# A minibinder against a DUF192 domain-containing protein

The target is a DUF192 domain-containing protein from Alphaproteobacteria, and the sequence may cover just one of its domains.

Target sequence: MSHATTFIPTLRRHAPVIVWIIALATLWSASPVQAQQELPLEILVIETLAGKHLFQVEVARTDTQRAVGLMWRERMDPNKGMLFDFKNERFVTMWMKNTPLSLDMLFISIDGRIATIATHTRPYSTERIHSGVKIGAVLELLAGTAERLGIAPGDLVRHSMFGDPP

The site takes in a hydrophobic helix around target Ile22, another helix from Asp63 to Val68, and loops bearing Trp72, Trp95, Lys97 and Arg122 to Arg128. The binder is a 71-residue minibinder.

Starting binder: MINPYDDDISEERGKEVGKDIFKNYLTPKQKAYVLRKLAERPDEAAKAKNLDDLYARAAYYYFFIDGEEEQ

Predicted structure:
């Protein structure tokens, strides 16, 4: 008698079901990807002891826009950035998940004053970066911008979200 | 970007946001990757009640919960 169990393997339902769901979802849910494109640019100015510095920023105003942020962005011009508008002052936690660019993160009080700066954030890191104080906005710039332009805590950020004219 | 794990967005709102990201912000390859990441958590994947719930859970887990170095 040969060993009777040249066994058809026990079918483990977890993986086949999940793979089936994934395959079905990708086939049916293939939508055009427009939402990874840049948001409309707005003028922002940072006033420092060394002078005024102008940026063109995307503004993340919705929960979805803030959650996506600069994810998957592989390039950004040095005069550009992203401003995260949190509407109200609160403690904020940021991270670099899915973010290939190294950034300077400026944590900004609701009155437009820079409270703290985290520089040279590590690409792809899921380490939490805490504001440490209540703030109303975060501005993300390419890493090294704050040092190059002399941007420091206490400097004023001018944008319409802080009550400044367009 | 924001990490809502620190109490700034409720779980219910985070799932709504996750579903929005999944449907409107991901390429097909990114959708597949996000679903595969949920599949690495079969107990969480098994909680999904329908496809919409699966997408919401997959994106919520991936974008708000799953951090390789979460603290």
């Amino acid at each position: 008698m040969s060993h009777a169990t040249t066994f058809i393997p026990t079918l483990r339902r977890h993986a086949p079901v999940i793979v089936w769901i994934i395959a079905l979802a990708t086939l049916w849910s293939a939508s055009p990807v427009q939402a990874q494109q840049e948001l409309p640019l707005e003028i922002l100015v940072i006033e420092t002891l060394a002078g005024k510095h102008l940026f063109q920023v995307e503004v993340a105003r919705t929960d979805t826009q803030r959650a996506v942020g600069l994810m998957w962005r592989e390039r950004m011009d040095p005069n550009k950035g992203m401003l995260f508008d949190f509407k109200n002052e609160r403690f904020v936690t940021m991270w670099m998940k899915n973010t290939p660019l190294s950034l300077d993160m400026l944590f900004i009080s609701i009155d437009g004053r820079i409270a703290t700066i985290a520089t040279h954030t590590r690409p792809y890191s899921t380490e939490r970066i805490h504001s440490g104080v209540k703030i109303g906005a975060v501005l993300e710039l390419l890493a090294g911008t704050a040092e190059r332009l002399g941007i420091a805590p206490g400097d004023l950020v001018r944008h319409s979200m802080f009550g400044d004219p367009p | 970007m924001i990490n809502p794990y620190d109490d700034d967005i409720s779980e219910e709102r985070g799932k709504e946001v996750g579903k929005d990201i999944f449907k409107n912000y991901l390429t097909p390859k990114q959708k597949a990757y996000v679903l595969r990441k949920l599949a690495e958590r079969p107990d969480e994947a098994a909680k999904a009640k329908n496809l919409d719930d699966l997408y919401a859970r997959a994106a919520y887990y991936y974008f708000f919960i799953d951090g390789e170095e979460e603290q």

All structures and changes in binding described here are computed, not measured. Each mutant is built on the baseline, meaning the best design so far, and compared with it.

## The binder's helices and N-terminus

The first mutant changes binder alanine 39 to threonine, at a helix 2 position with no lasting target contact. Predicted affinity roughly matches the baseline, so the swap is dropped. Thr39 lies against target Ile18 and Ile21, and binder Glu68 gains a salt bridge to target Arg128, but neither brings a clear benefit.

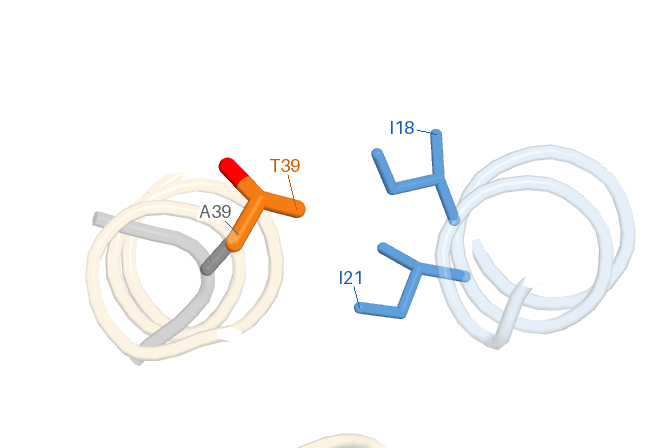
Alanine 39 to threonine beside target Ile18 and Ile21, with the old side chain gray, the new one orange and target residues blue. These views use one predicted model apiece and draw its polar contacts as dashes; only those that persist from model to model count as bonds in the text.

Binder valine 17, in helix 1, rests on target Asp63 and Thr64. If valine 17 to alanine is introduced, the predicted verdict is little change, and the baseline stays. Alanine keeps Asp63 but loses Thr64, suggesting that valine's extra methyl groups contribute little.

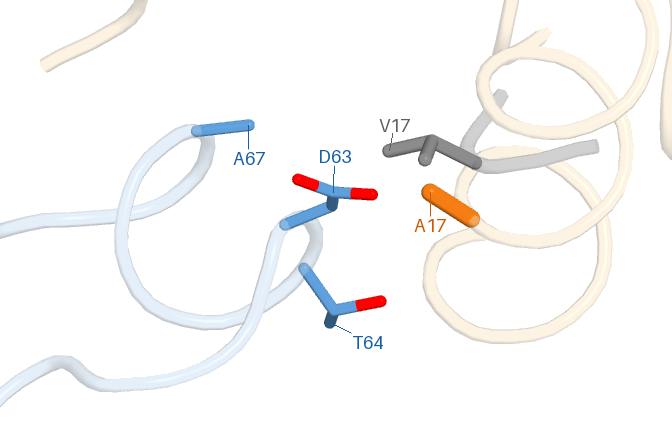
Valine 17 to alanine, with target Asp63, Thr64 and Ala67.

One mutant combines methionine 1 to serine with asparagine 3 to aspartate. Binder Met1 touches target Ala67, Met71, Trp95 and Lys97, while Asn3 touches target Thr93, Trp95 and Arg128. The computed consequence is preserved binding, and neither swap is kept. Ser1 retains only a backbone hydrogen bond to Trp95, and Asp3 only its packing on that residue. So much contact lost at so little cost suggests a loosely held terminus.

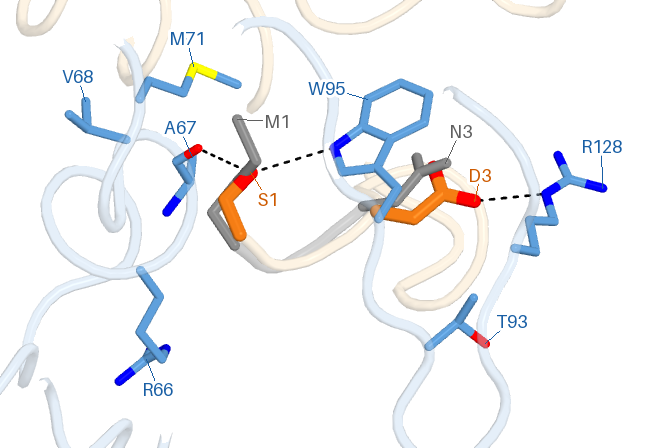
Methionine 1 to serine and asparagine 3 to aspartate, with target residues including Met71, Thr93, Trp95 and Arg128.

## The loops and the first two helices

The next swaps are isoleucine 9 to leucine and glutamine 71 to arginine. Binder Ile9 grazes target Asp63, and Gln71 has no regular partner. The pair is predicted to leave the binder about equally potent and is set aside. Leu9 remains marginal, while Arg71 leans on target Tyr124, a contact that may be worth little at a mobile chain end.

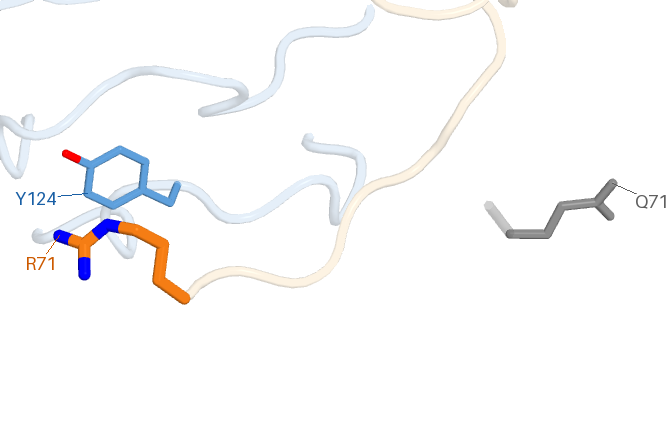
Glutamine 71 to arginine near target Tyr124, with the old binder laid onto the new pose.

Binder glutamate 70 only brushes target Arg128. The glutamate 70 to aspartate mutant shows essentially unchanged binding in the model, and the baseline stands. The shorter acid brushes target Asn98 instead, so neither version seems to matter much.

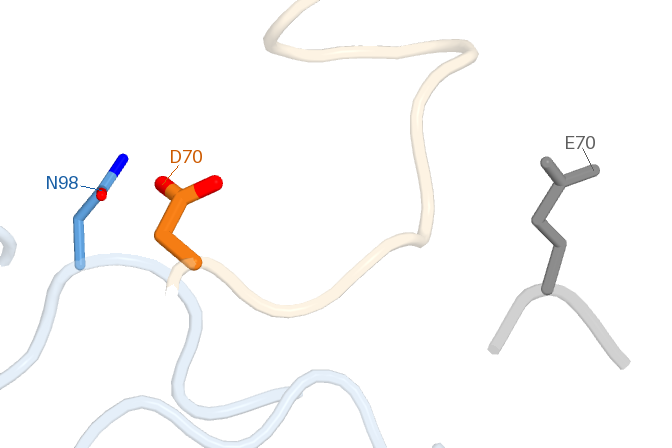
Glutamate 70 to aspartate near target Asn98, with the old binder superposed on the new pose.

Lysine 23 to arginine comes with tyrosine 25 to lysine. Binder Lys23 has no stable target contact, whereas Tyr25 lies across target Thr64 and Val68. Predicted affinity falls below the baseline, and both swaps are discarded. The binder shifts, and Arg23 finds no partner. Lys25 keeps Thr64 and makes a backbone hydrogen bond to target Gln36, but leaves Val68. Losing the ring over this nonpolar spot is a plausible cause, though the swaps are not tested separately.

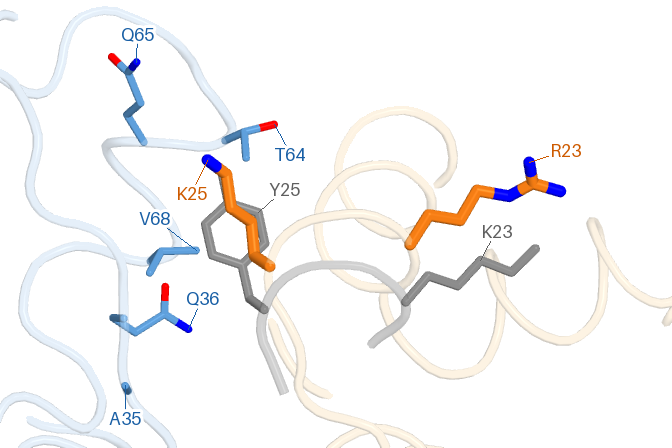
Tyrosine 25 to lysine and lysine 23 to arginine, with target residues including Gln36, Thr64 and Val68.

Binder Ala32 has no settled contact, and Glu68 skims target Thr126. If alanine 32 to leucine and glutamate 68 to lysine are introduced, binding is expected to stay about the same, so the baseline holds. In an altered pose, Leu32 meets target Ala23 and Leu27, and binder Leu35, Leu54 and Tyr55 reach the same helix. Lys68 has no steady partner. The larger footprint brings no net gain.

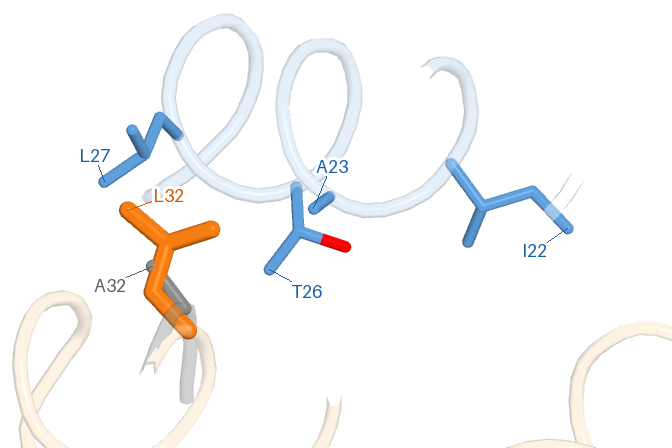
Alanine 32 to leucine, with target Ile22, Ala23, Thr26 and Leu27.

Glutamate 69 to arginine reverses the charge of a binder residue that forms a salt bridge with target Arg122. The predicted consequence is roughly preserved binding, and the swap is not adopted. The pose moves and Arg69 has no lasting contact, so the bridge appears dispensable on this baseline.

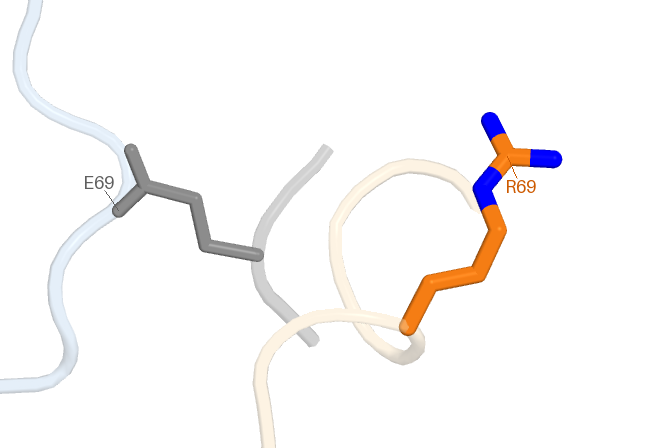
Glutamate 69 to arginine, with the old binder laid onto the new pose and no target residue close enough to draw.

Lysine 31 to leucine alters a helix 2 residue of the binder that makes no consistent target contact. The swap is predicted to render the binder less potent, and lysine stays. Leu31 makes no such contact either, so the contacts leave the loss unexplained.

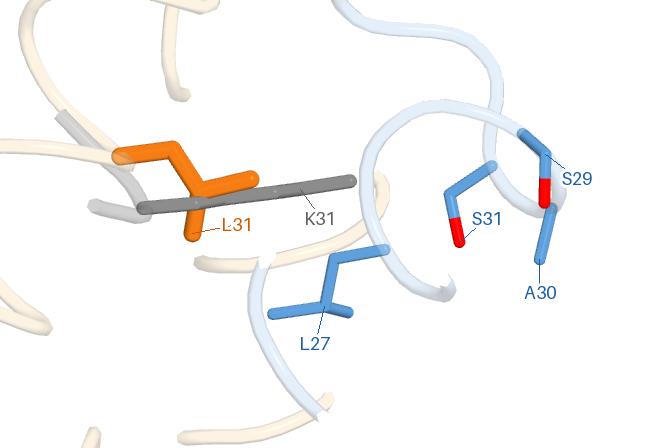
Lysine 31 to leucine, with target Leu27, Ser29, Ala30 and Ser31.

## Helix 4 and the C-terminal loop

Binder alanine 59, in helix 4, has no regular contact with the target. The alanine 59 to glycine mutant shows improved predicted binding and becomes the baseline. Gly59 does not engage the target either, but the pose changes: binder Leu35 settles on target Ala23, and Leu51 and Leu54 on target Ile22. Removing a methyl group may let the helices sit differently. Similar contacts gave no gain in the Leu32 and Lys68 mutant, however, so they are an uncertain explanation.

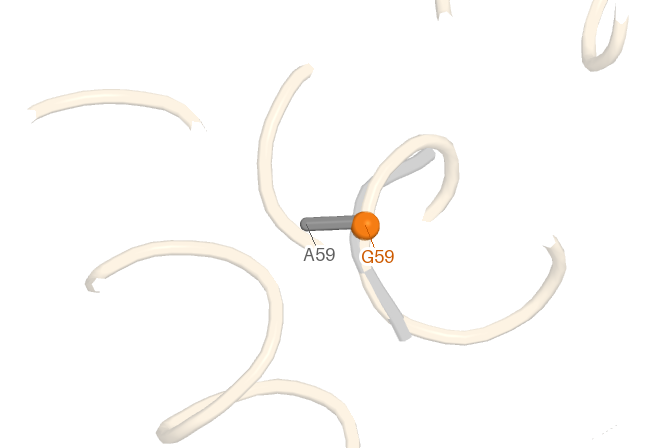
Alanine 59 to glycine, with no target residue near enough to draw.

Glycine 67 to aspartate adds a side chain where the binder's backbone hydrogen bonds to target Thr126. Computed affinity rises above the baseline, and the swap is carried forward. Asp67 keeps that bond and adds a salt bridge to target Arg128. As the pose adjusts, binder Asp6 also pairs with Arg128, and Glu69 engages target Arg122 and Ser125, although the recent leucine contacts disappear. Matching an acidic loop to an arginine-bearing surface probably explains the gain.

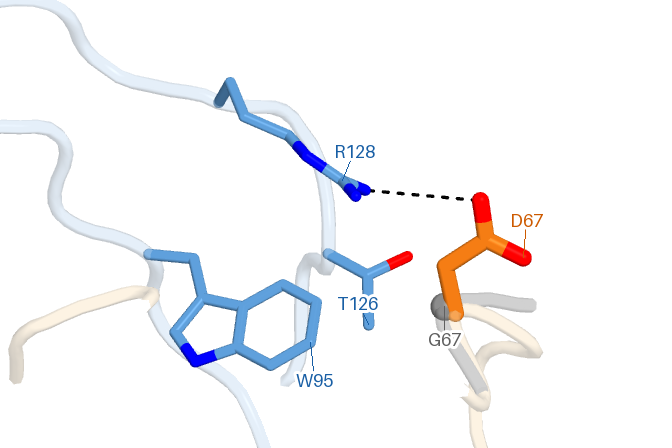
Glycine 67 to aspartate, with target Trp95, Thr126 and Arg128.

Binder Asp66 has a backbone hydrogen bond to target Lys97, and Glu69 now bridges to target Arg122, lies on Ser125 and Thr126, and hydrogen bonds to the Thr126 backbone. If aspartate 66 to alanine and glutamate 69 to tryptophan are introduced, the predicted verdict is severe impairment, and both are rejected. The binder moves, and neither new residue holds a contact. Removing both acids probably unseats the loop. Since Arg69 was tolerated earlier, the cost could come from losing Asp66, from tryptophan's bulk, or from Glu69 mattering more in this pose.

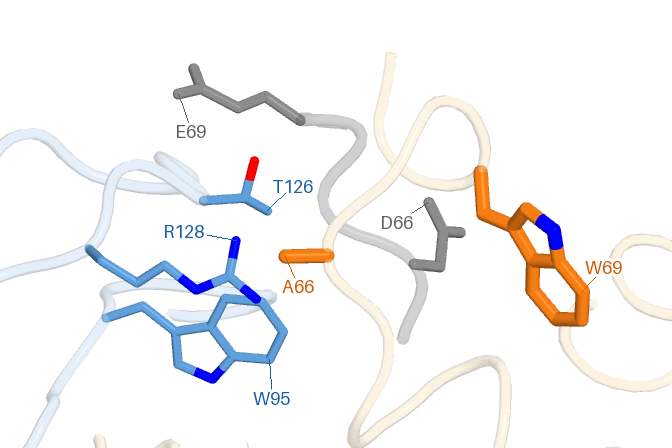
Glutamate 69 to tryptophan and aspartate 66 to alanine near target Trp95, Thr126 and Arg128, with the old binder overlaid on the new pose.

## Facing target Trp72 and Arg128

Threonine 27 to serine trims a binder loop residue that touches target Val33. The modelled consequence is preserved binding, and threonine is retained. Ser27 only grazes target Gln34, suggesting that the Val33 contact is minor.

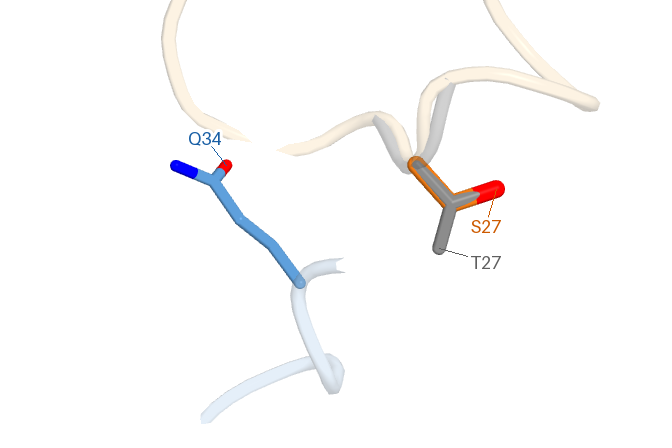
Threonine 27 to serine near target Gln34, with the old binder laid onto the new pose.

Leucine 26 to phenylalanine enlarges a binder side chain that rests against target Trp72. It is predicted to render the binder far less potent and is discarded. Phe26 still meets Trp72, but the pose shifts. Binder Phe63 leaves Trp72 for target Ala67 and Val68, and binder Tyr62 stops packing against target Asn98. The rigid ring probably crowds a space that leucine shares comfortably with Phe63.

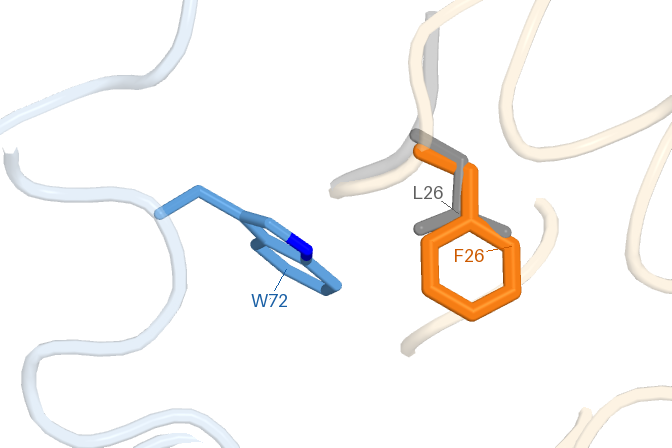
Leucine 26 to phenylalanine at target Trp72, with the old binder superposed on the new pose.

Glutamine 30 to arginine is paired with tyrosine 55 to isoleucine. Binder Gln30 lies against target Trp72, while Tyr55 has no steady contact. This mutant shows improved predicted binding and becomes the baseline. Arg30 stays on Trp72, and Ile55 has no target partner. Binder Asp66 gains a salt bridge to target Lys97, while Asp6 lets go of target Thr93 and Arg128. Arginine could form a cation–π interaction with the indole, or isoleucine could alter the binder's own packing, but neither swap can be credited alone.

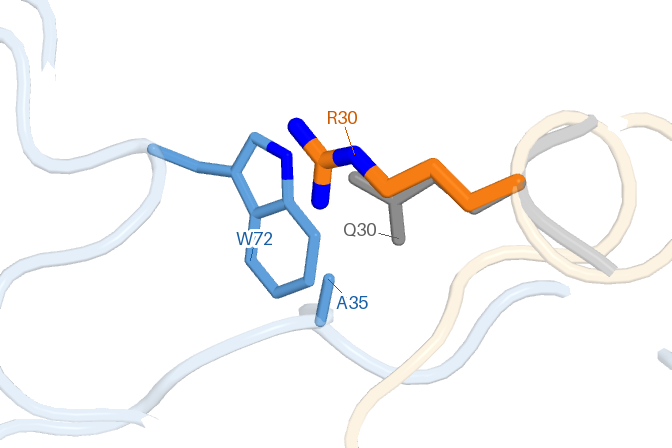
Glutamine 30 to arginine, with target Ala35 and Trp72 and the old binder laid onto the new pose.

Another mutant carries threonine 27 to leucine and aspartate 67 to glutamate. Binder Thr27 now lacks a stable contact, while Asp67 has its backbone bond to target Thr126 and both packs against and bridges to target Arg128. Predicted affinity drops relative to the baseline, so neither swap is kept. Leu27 reaches target Ala35, and Glu67 keeps the polar bonds but not the packing. The pose shifts, and the bridge from binder Asp66 to target Lys97 breaks. The longer acid may push the loop out of register, though Leu27 could also be responsible.

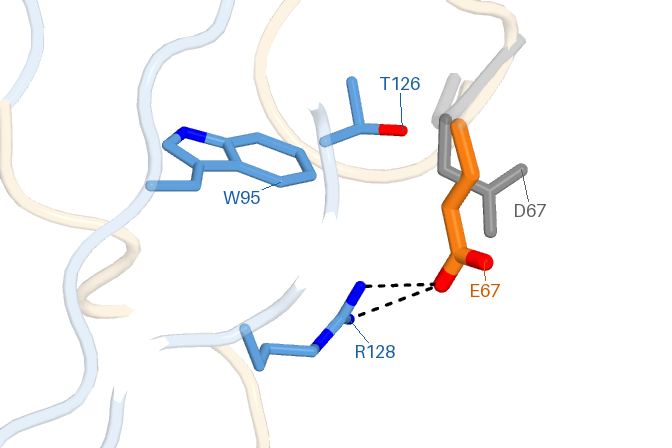
Aspartate 67 to glutamate, with target Trp95, Thr126 and Arg128.

## The binder's N-terminus and Tyr62

On this baseline, binder Met1 has no lasting contact, while Tyr62 packs against target Lys97 and Asn98 and hydrogen bonds to both. If methionine 1 to phenylalanine and tyrosine 62 to phenylalanine are introduced, the prediction is a large impairment, and the baseline stays. Phe1 settles on target Arg66, Ala67 and Phe86. Phe62 keeps its packing and its backbone bond to Lys97, but loses the bond to Asn98. Also lost are the salt bridges from binder Asp8 to target Arg90 and from Asp66 to Lys97, and the bond from binder Glu69 to the Thr126 backbone. The missing hydroxyl may loosen this network, or Phe1 may draw the terminus into a disruptive position.

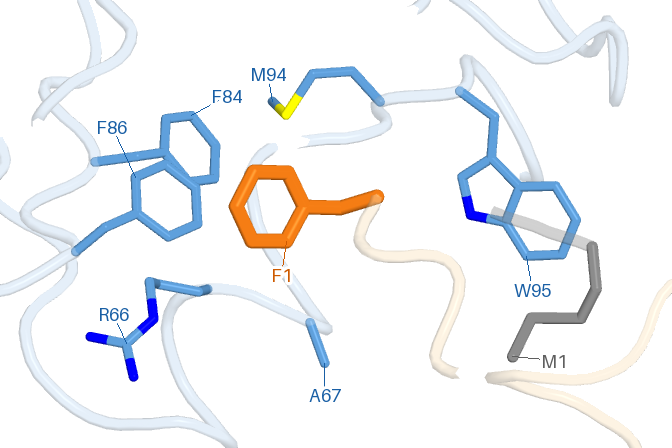
Methionine 1 to phenylalanine near target Arg66, Ala67, Phe86 and Trp95, with the old binder overlaid on the new pose.

Isoleucine 2 to phenylalanine changes a binder residue that now leans on target Arg128. The predicted consequence is about the same binding, and the swap is left out. The pose shifts and Phe2 lies on target Trp95, apparently trading one modest contact for another.

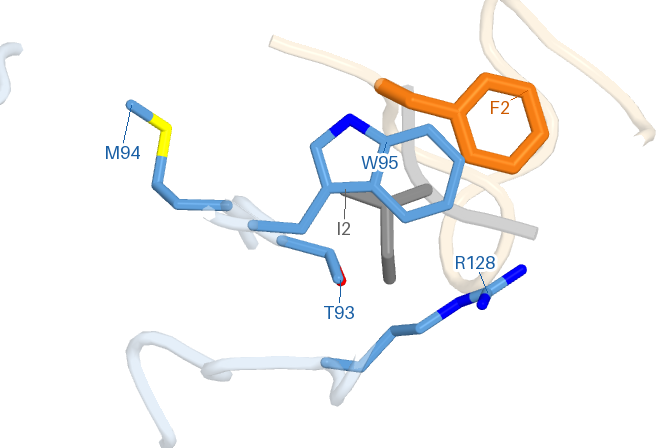
Isoleucine 2 to phenylalanine, with target Thr93, Met94, Trp95 and Arg128.

## The whole interface

The best design carries glutamine 30 to arginine, tyrosine 55 to isoleucine, alanine 59 to glycine and glycine 67 to aspartate. It is predicted to bind far better than the starting binder, with a confidently modelled interface.

Final binder: MINPYDDDISEERGKEVGKDIFKNYLTPKRKAYVLRKLAERPDEAAKAKNLDDLIARAGYYYFFIDDEEEQ

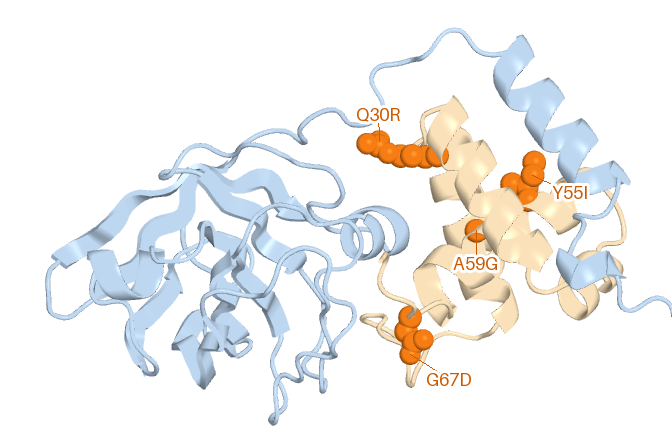
The final complex, with the target pale blue, the binder pale orange and the side chains that differ from the start as orange spheres.

The predictions favor a closely fitted patch around target Trp72, made of binder Leu26, Phe63 and Arg30, with Tyr25 covering target Val68 nearby. They also favor an acidic C-terminal loop, with binder Asp66 facing target Lys97, Asp67 facing Arg128, and Glu69 facing Arg122, Ser125 and Thr126. Aspartate at 67 has the most direct support. Binder Tyr62 supplies a ring and a hydrogen bond at target Asn98.

Glycine at binder position 59 is favored, apparently for an indirect effect, while Ile55 is supported only together with Arg30. Binder Arg13 and Asp20 pair with target Asp63 and Thr64 in the final model, and Leu35, Leu51 and Leu54 cover target Ile22, but none of these is tested by a swap.

The predictions argue against phenylalanine at binder position 26 and leucine at 31. On the evidence of paired swaps only, they also discourage lysine at 25, phenylalanine at 62, glutamate at 67, and removing the acids at 66 and 69 together. New contacts at the chain ends or along the target's hydrophobic helix do not reliably improve predicted binding, so the models favor protecting the Trp72 patch and the acidic loop over simply enlarging the interface.